Mutating a minibinder against a putative pre-16S rRNA nuclease

The target is a putative pre-16S rRNA nuclease from Shouchella clausii.

Target sequence: MKTIGLDVGTKTIGVAISDAFGWTAQGLPTIQRSEDDPNRDFEALAQLIKENDVQKVVIGYPKNMNGTVGESATRSETFARTLEQQCNVQTVLWDERLTTAAAQRVLIDADVSRKKRKKAVDKMAAVFILQGYLDRQSHTLT

Starting binder sequence: DEELFILIRIIFQILINMAATGEMSSSELSKLMKVLKRLAKEAGGNKKIRDLAKKYIKEAEEILKN

Modelled complex:
């Protein structure tokens, strides 16, 4: 049983998947969202869910830094509801503010340029979301 | 301690994923490894976090060797 992490954007969906033990998140190819048929996005996810025996999908919840809910967070809520209905999975909305900040801090400490930091964070967003969730679950089990 | 755990996990994920893509130079990856090792020293009194950091350092070094 594996867990999927999603970073839902307007044009793309970032995807990550856990190992069987729920220890480490690994990135998967980004889904290009369909303008013609929104159901194709959910069909792609449904196939991935079935192929990997996924029962839980973690979706990034991009709150404003002050903790308020904006348009991006509301969009993620709507996506999660639709995914639950169409794919019969449990979803969890995950606050990504701490993981984003942690990623920036470690990249700054490693003297990575601002341009490269932005590219890395953007590309790894789904991995960070899922890894943050997995870390919290592991902490509570032992 | 939770913040340090998150930092150690995050930097490990950056290391293993960025090495695979070639988007960061070996110099940049080496600097990231140094940050991971420093965070492991900061974990000092928390055995669980220290042991995880040591495991991740070993795993990352294997990946960077290839």
């Amino acid at each position: 049983m594996k867990t999927i992490g999603l970073d839902v954007g307007t044009k793309t969906i970032g995807v990550a998947i856990s190992d069987a033990f729920g220890w480490t998140a690994q990135g998967l190819p980004t889904i290009q969202r369909s303008e013609d048929d929104p159901n194709r996005d959910f069909e792609a996810l449904a196939q991935l869910i079935k192929e990997n025996d996924v029962q839980k999908v973690v979706i990034g919840y991009p709150k404003n830094m002050n903790g308020t809910v904006g348009e991006s967070a509301t969009r993620s809520e709507t996506f999660a509801r639709t995914l639950e209905q169409q794919c019969n999975v449990q979803t969890v909305l995950w606050d990504e503010r701490l993981t984003t900040a942690a990623a920036q801090r470690v990249l700054i400490d490693a003297d990575v340029s601002r341009k490269k930091r932005k590219k890395a964070v953007d590309k790894m967003a789904a991995v960070f979301i899922l890894q943050g969730y997995l870390d919290r679950q592991s902490h509570t089990l032992t | 301690d939770e913040e340090l755990f998150i930092l150690i996990r995050i930097i490990f994920q950056i290391l293993i994923n960025m090495a695979a893509t070639g988007e960061m130079s070996s110099s940049e990856l080496s600097k990231l490894m140094k940050v991971l090792k420093r965070l492991a020293k900061e974990a000092g009194g928390n055995k669980k976090i220290r042991d995880l950091a040591k495991k991740y350092i070993k795993e990352a070094e294997e990946i960077l060797k290839n």

Every structure and every effect on binding here is a computed prediction, not a measurement.

Trial 1. Ile10Arg in the binder's first helix: keep or toss, binding-wise? Result: Toss; predicted binding worsens. Ile10 rests against the target's Thr99, Ala102, Ala103 and Phe128, while the arginine variant cannot be placed reliably. This largely nonpolar patch probably has no room for a long, charged side chain.

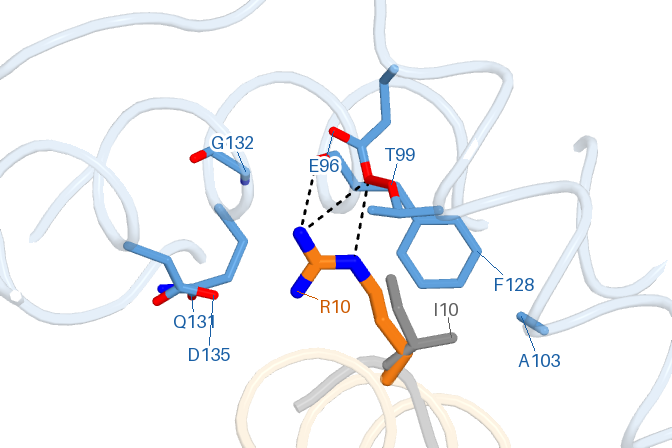
Ile10Arg near target Thr99, Ala103 and Phe128, with the old side chain gray, the new one orange and target residues blue. The close-ups each come from a single predicted structure, whose polar contacts are dashed; the text goes by what most predictions agree on, which may be fewer bonds.

Trial 2. Does Ile14Phe, one turn along, tend to improve or spoil predicted binding? Result: It seems to do neither, so the parent sequence stays. The ring keeps isoleucine's contacts with target Leu107, Met124 and Phe128 and adds Ala103 and Ala120. Losses elsewhere, including the salt bridge from binder Glu2 to target Arg136, may offset the gain.

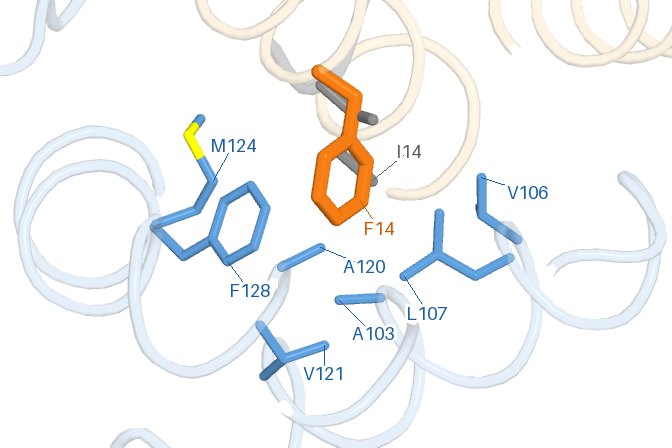
Ile14Phe among target Ala103, Leu107, Ala120, Met124 and Phe128.

Trial 3. How would you describe the combined impact of Gln13His, Val35Arg and Lys48Leu, one in each binder helix? Result: Negligible for predicted binding, and none is kept. His13 retains a hydrogen bond to target Gln131 but loses the one to the Ala25 backbone. Arg35 trades packing for a salt bridge with target Asp109, and position 48 gives up only a glancing contact.

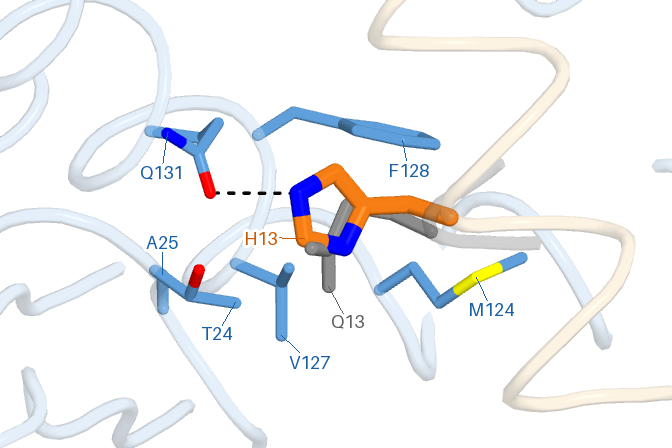
Gln13His beside target Ala25, Val127 and Gln131.

Trial 4. Gln13Asp with Lys48Arg: keep or toss? Result: Either; predicted binding is about the same, and the parent sequence stands. Neither new residue holds a steady target contact, and the binder shifts, swapping some contacts for others. Gln13's hydrogen bonds therefore look dispensable.

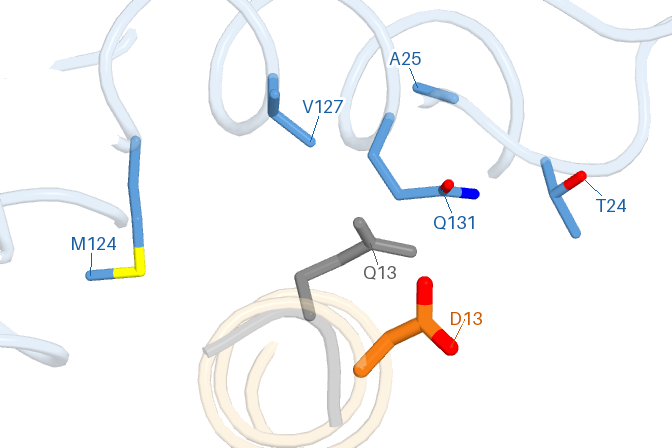
Gln13Asp near target Ala25, Val127 and Gln131.

Trial 5. Would you expect Lys31Arg, in the second helix, to improve or spoil binding? Result: It is predicted to improve it, and joins the parent sequence. Lysine only leans on target Ala110, whereas arginine lies against both Ala110 and Asp111 and hydrogen-bonds to their backbone. Its broad guanidinium group, rich in hydrogen-bond donors, seems well suited to the carbonyls where this target helix ends.

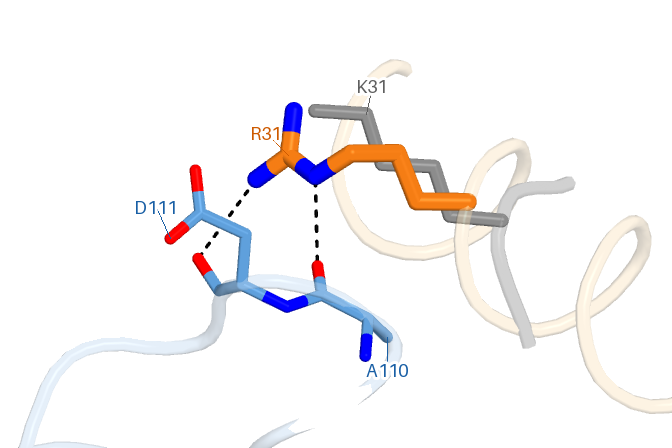
Lys31Arg beside target Ala110 and Asp111.

Trial 6. What is the impact of Arg9Ile and Glu28Lys, in the first and second helices? Result: Strongly negative for predicted binding; both are dropped. In the parent sequence, Arg9 forms a salt bridge with target Asp135 and Glu28 with target Lys116, but the variant finds no dependable binding position. Removing one charge pair and making the other repulsive could each be responsible.

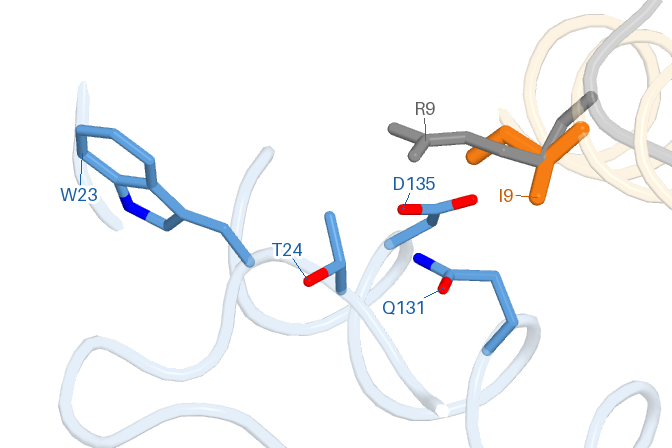
Arg9Ile near target Gln131 and Asp135.

Trial 7. Leu32Asp in the second helix, with Lys48Ser in the third: keep or toss? Result: Toss; predicted binding worsens sharply. Leu32 sits against target Ala110 and Lys48 hydrogen-bonds to the target's Thr142 backbone, while the variant's placement is uncertain. Since earlier variants tolerate changes at 48, a charge in leucine's nonpolar surroundings is the likelier cause, though it is not tested alone.

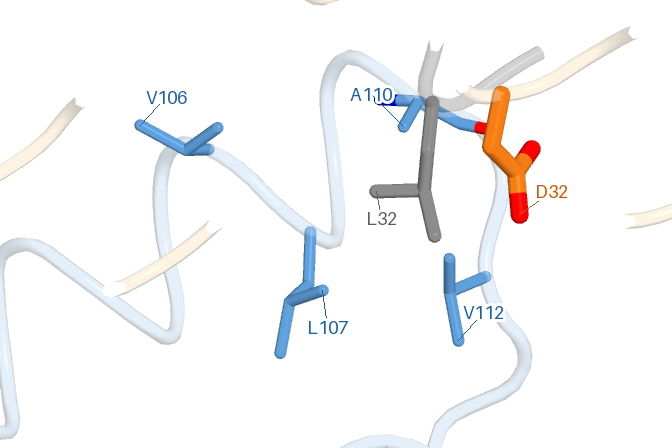
Leu32Asp near target Val106, Leu107, Ala110 and Val112.

Trial 8. Does Asn17His, in the first helix, tend to help or harm predicted binding? Result: It tends to help, and is carried forward. Asparagine touches only target Met124, while histidine also reaches Lys123. The flat ring plausibly covers more of these long side chains, and binder Glu2 regains its salt bridge to target Arg136, lost in trial 5.

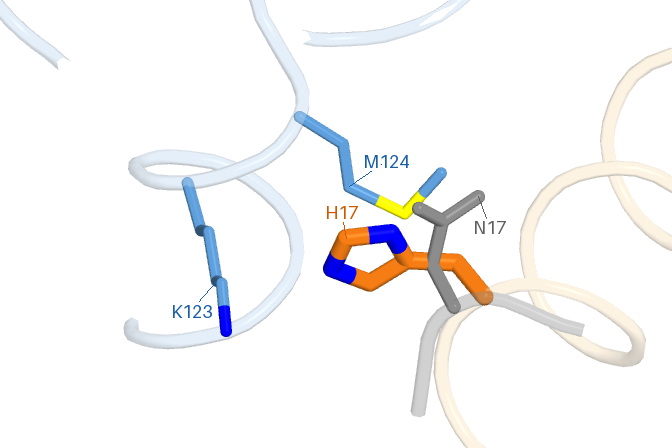
Asn17His beside target Lys123 and Met124.

Trial 9. How would you rate the neighboring mutations Arg31Leu and Leu32Arg? Result: Very negative for predicted binding, so neither stays. No trustworthy complex emerges. Leucine cannot make Arg31's hydrogen bonds to the backbone of target Ala110 and Asp111, and arginine brings a charge to where Leu32 meets Ala110. The order of these two side chains evidently matters, although the blame cannot be divided.

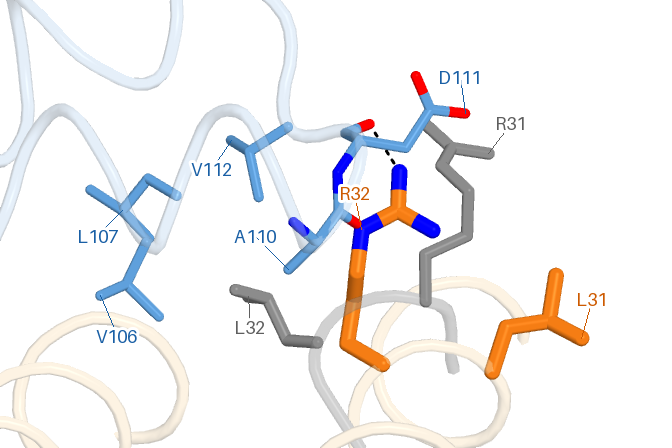
Arg31Leu and Leu32Arg near target Leu107, Ala110, Asp111 and Val112.

Trial 10. Leu7Glu, Gln13Asp and Met18Leu, all in the first helix: keep or toss? Result: Keep all three; predicted binding improves. Glu7 still touches target Val106 and turns leucine's packing against Arg105 into a salt bridge. Leu18 extends methionine's contact with target Ala120 to Lys123 and Met124. Asp13 loses the hydrogen bond to target Gln131 and only grazes the surface. The new charge pair and broader packing are plausible contributors, but no mutation is isolated.

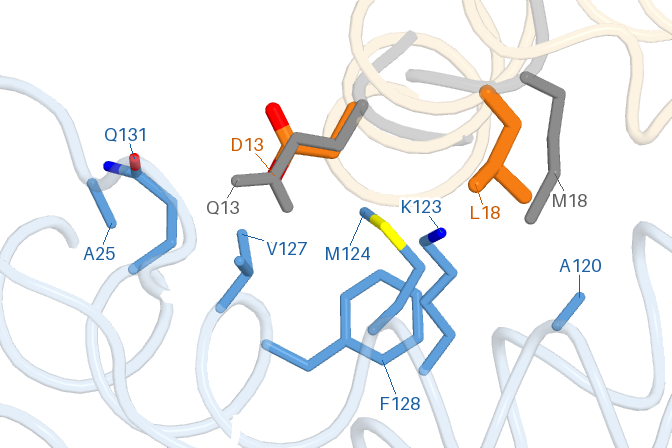
Gln13Asp and Met18Leu near target Ala120, Lys123, Met124 and Gln131.

Trial 11. Do Glu23Ile, in the loop after the first helix, and Glu28Gln tend to improve or spoil predicted binding? Result: They tend to spoil it, and are discarded. The salt bridges to target Lys123 and Lys116 both go. Ile23 instead nestles against target Lys119 and Ala120, while Gln28 touches target Val112 and hydrogen-bonds to the Asp111 backbone, a bond that binder Arg31 loses. The replacements apparently fail to cover the losses.

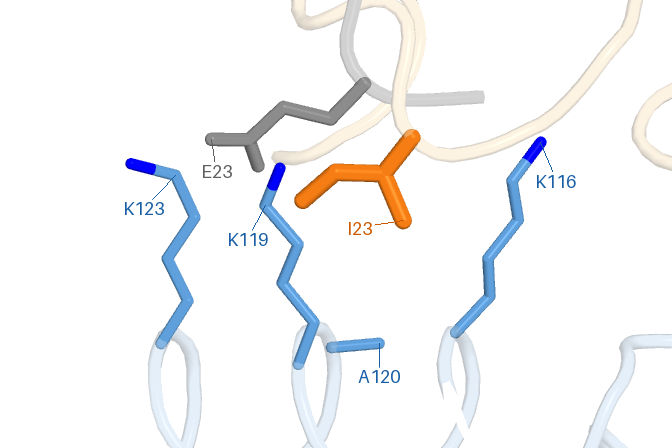
Glu23Ile near target Lys119, Ala120 and Lys123.

Trial 12. What impact would you expect from Ile10Val with Glu23Val? Result: Positive, by prediction, and both enter the parent sequence. The smaller Val10 keeps target Ala103 and Phe128 and exchanges Thr99 for Ala102, which binder Ile6 and Glu7 now also reach, perhaps through closer seating. Val23 forfeits the salt bridge but lies against target Lys119, Ala120 and Lys123. That bridge is thus not essential, which casts suspicion on Glu28Gln in trial 11.

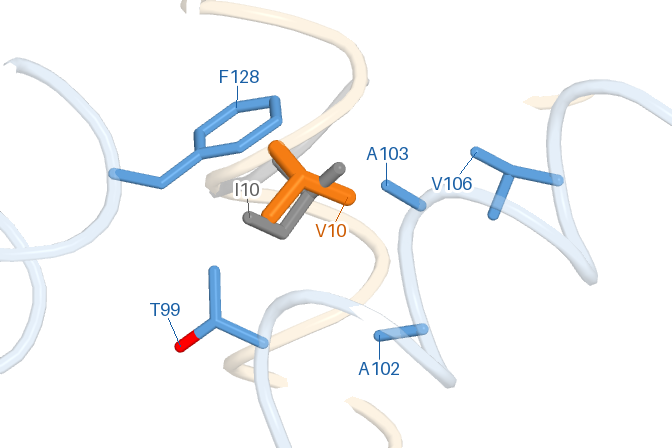
Ile10Val near target Thr99, Ala102, Ala103 and Phe128.

Trial 13. Arg9Asp: keep or toss? Result: Toss; predicted binding falls steeply. Arg9 lies against target Gln131 and pairs with Asp135, whereas the aspartate variant has no convincing docked arrangement. Made alone, this mutation shows that position 9 matters, probably because an attraction to target Asp135 becomes a repulsion.

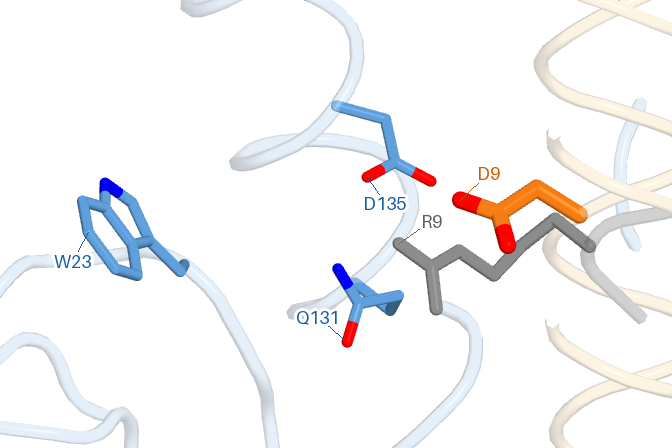
Arg9Asp, laid onto the earlier design's pose, near target Trp23, Gln131 and Asp135.

Trial 14. Is Ile6Gln, early in the first helix, likely to improve or spoil binding? Result: It is predicted to spoil it, so Ile6 stays. Isoleucine fits against target Leu98, Thr99 and Ala102, but glutamine merely brushes the last two. A flexible polar side chain seems a poor cover for this mostly hydrophobic spot.

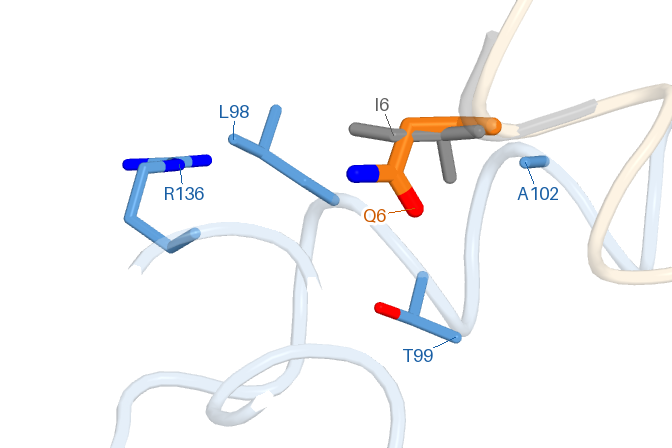
Ile6Gln near target Leu98, Thr99 and Ala102.

Trial 15. How would you describe the impact of Glu2Phe and Ala19Gly in the first helix, with Met24Leu in the loop? Result: Negligible for predicted binding; the parent sequence is unchanged. Phe2 trades the salt bridge with target Arg136 for contact with Leu141. Position 19 has no lasting target contact either way, and Leu24 touches target Val112 as methionine does. These look like even exchanges.

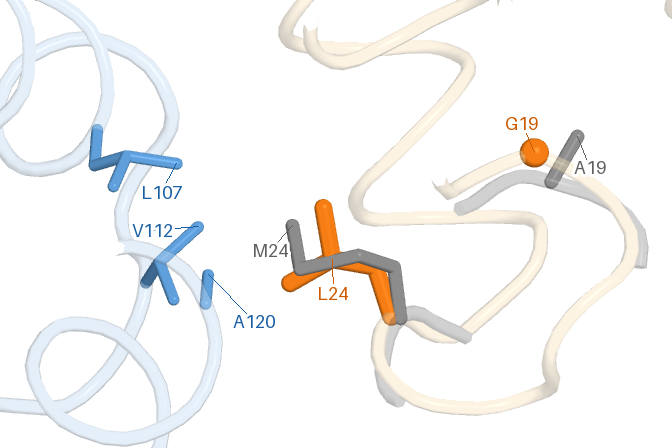
Met24Leu and Ala19Gly near target Leu107, Val112 and Ala120.

Trial 16. Glu28Ile with Val35Met, both in the second helix: keep or toss? Result: Toss; predicted binding is far worse. Ile28 keeps target Val112 but loses the salt bridge to Lys116. Met35 adds target Val106 to valine's contacts with Asp109 and Ala110, while binder Ile6 and Glu7 lose target Ala102. The missing bridge is a recurring suspect, though methionine's bulk may also unseat the binder.

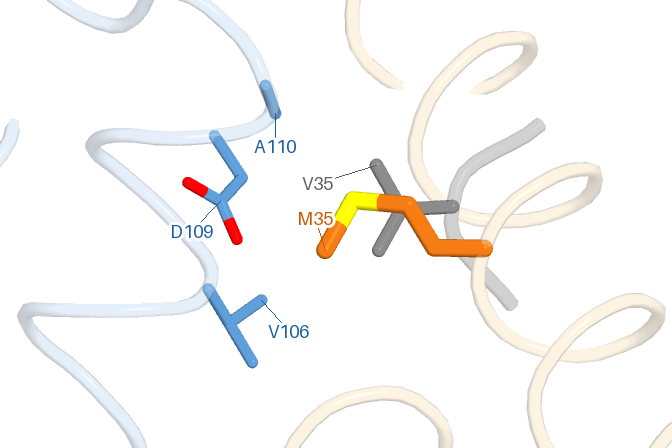
Val35Met near target Val106, Asp109 and Ala110.

Trial 17. Does Asp13Ile tend to improve or spoil predicted binding? Result: It spoils it considerably, and Asp13 remains. Aspartate only skims the target, while isoleucine settles against its Phe128 and Gln131, and binder Val23 loses target Ala120. The contacts do not explain so large a drop; added packing is no guarantee of a better prediction.

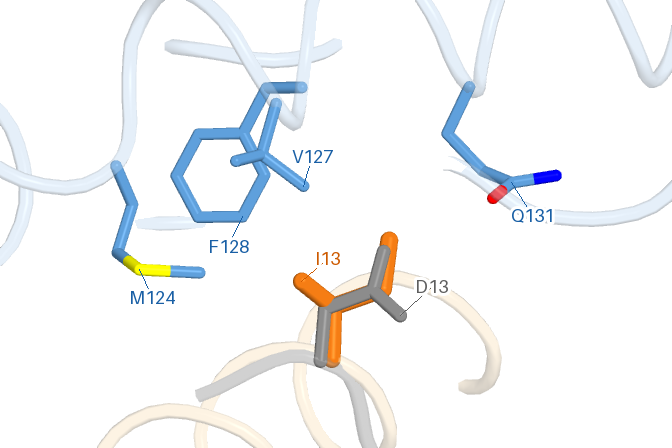
Asp13Ile near target Met124, Phe128 and Gln131.

Trial 18. What is the impact of Val10Gln? Result: Strongly negative for predicted binding, so Val10 stays. Valine sits against target Ala102, Ala103 and Phe128, and with glutamine the complex becomes uncertain. As with arginine in trial 1, a longer polar side chain probably cannot be buried here.

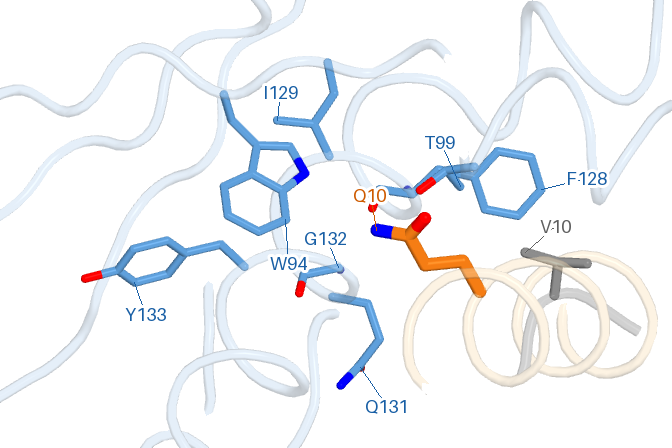
Val10Gln, laid onto the earlier design's pose, near target Thr99, Phe128 and Gln131.

The best design is the parent sequence from trial 12, carrying Leu7Glu, Ile10Val, Gln13Asp, Asn17His, Met18Leu, Glu23Val and Lys31Arg. Its interface is modelled with confidence, and it is predicted to bind far better than the starting binder.

Final binder sequence: DEELFIEIRVIFDILIHLAATGVMSSSELSRLMKVLKRLAKEAGGNKKIRDLAKKYIKEAEEILKN

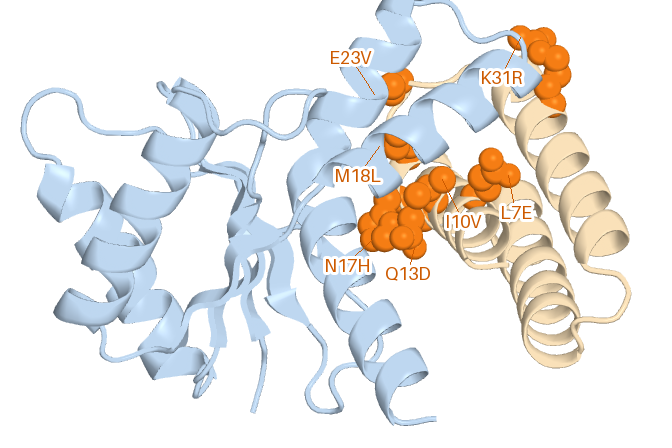
The whole final complex, with the target pale blue, the binder pale orange and side chains that differ from the start as orange spheres.

The predictions favor a nonpolar core along the binder's first helix: isoleucine at 6 against target Leu98 and Ala102, a compact hydrophobic residue at 10 against Ala103 and Phe128, and isoleucine or phenylalanine at 14 against Leu107. Binder His17, Leu18 and Val23 extend this surface over the target's stretch from Lys119 to Met124, and binder Leu32 covers target Leu107 and Ala110.

Around that core, they favor matched polar partners: binder Arg9 with target Asp135, binder Arg31 with the backbone of target Ala110 and Asp111 and, on evidence from combined mutations only, binder Glu7 with target Arg105 and binder Glu28 with target Lys116. Binder positions 2, 19, 24 and 48 appear more forgiving. The predictions argue against long polar side chains at 6 and 10, an acid at 9, isoleucine at 13 and, less certainly, a charge at 32 or the loss of the acid at 28.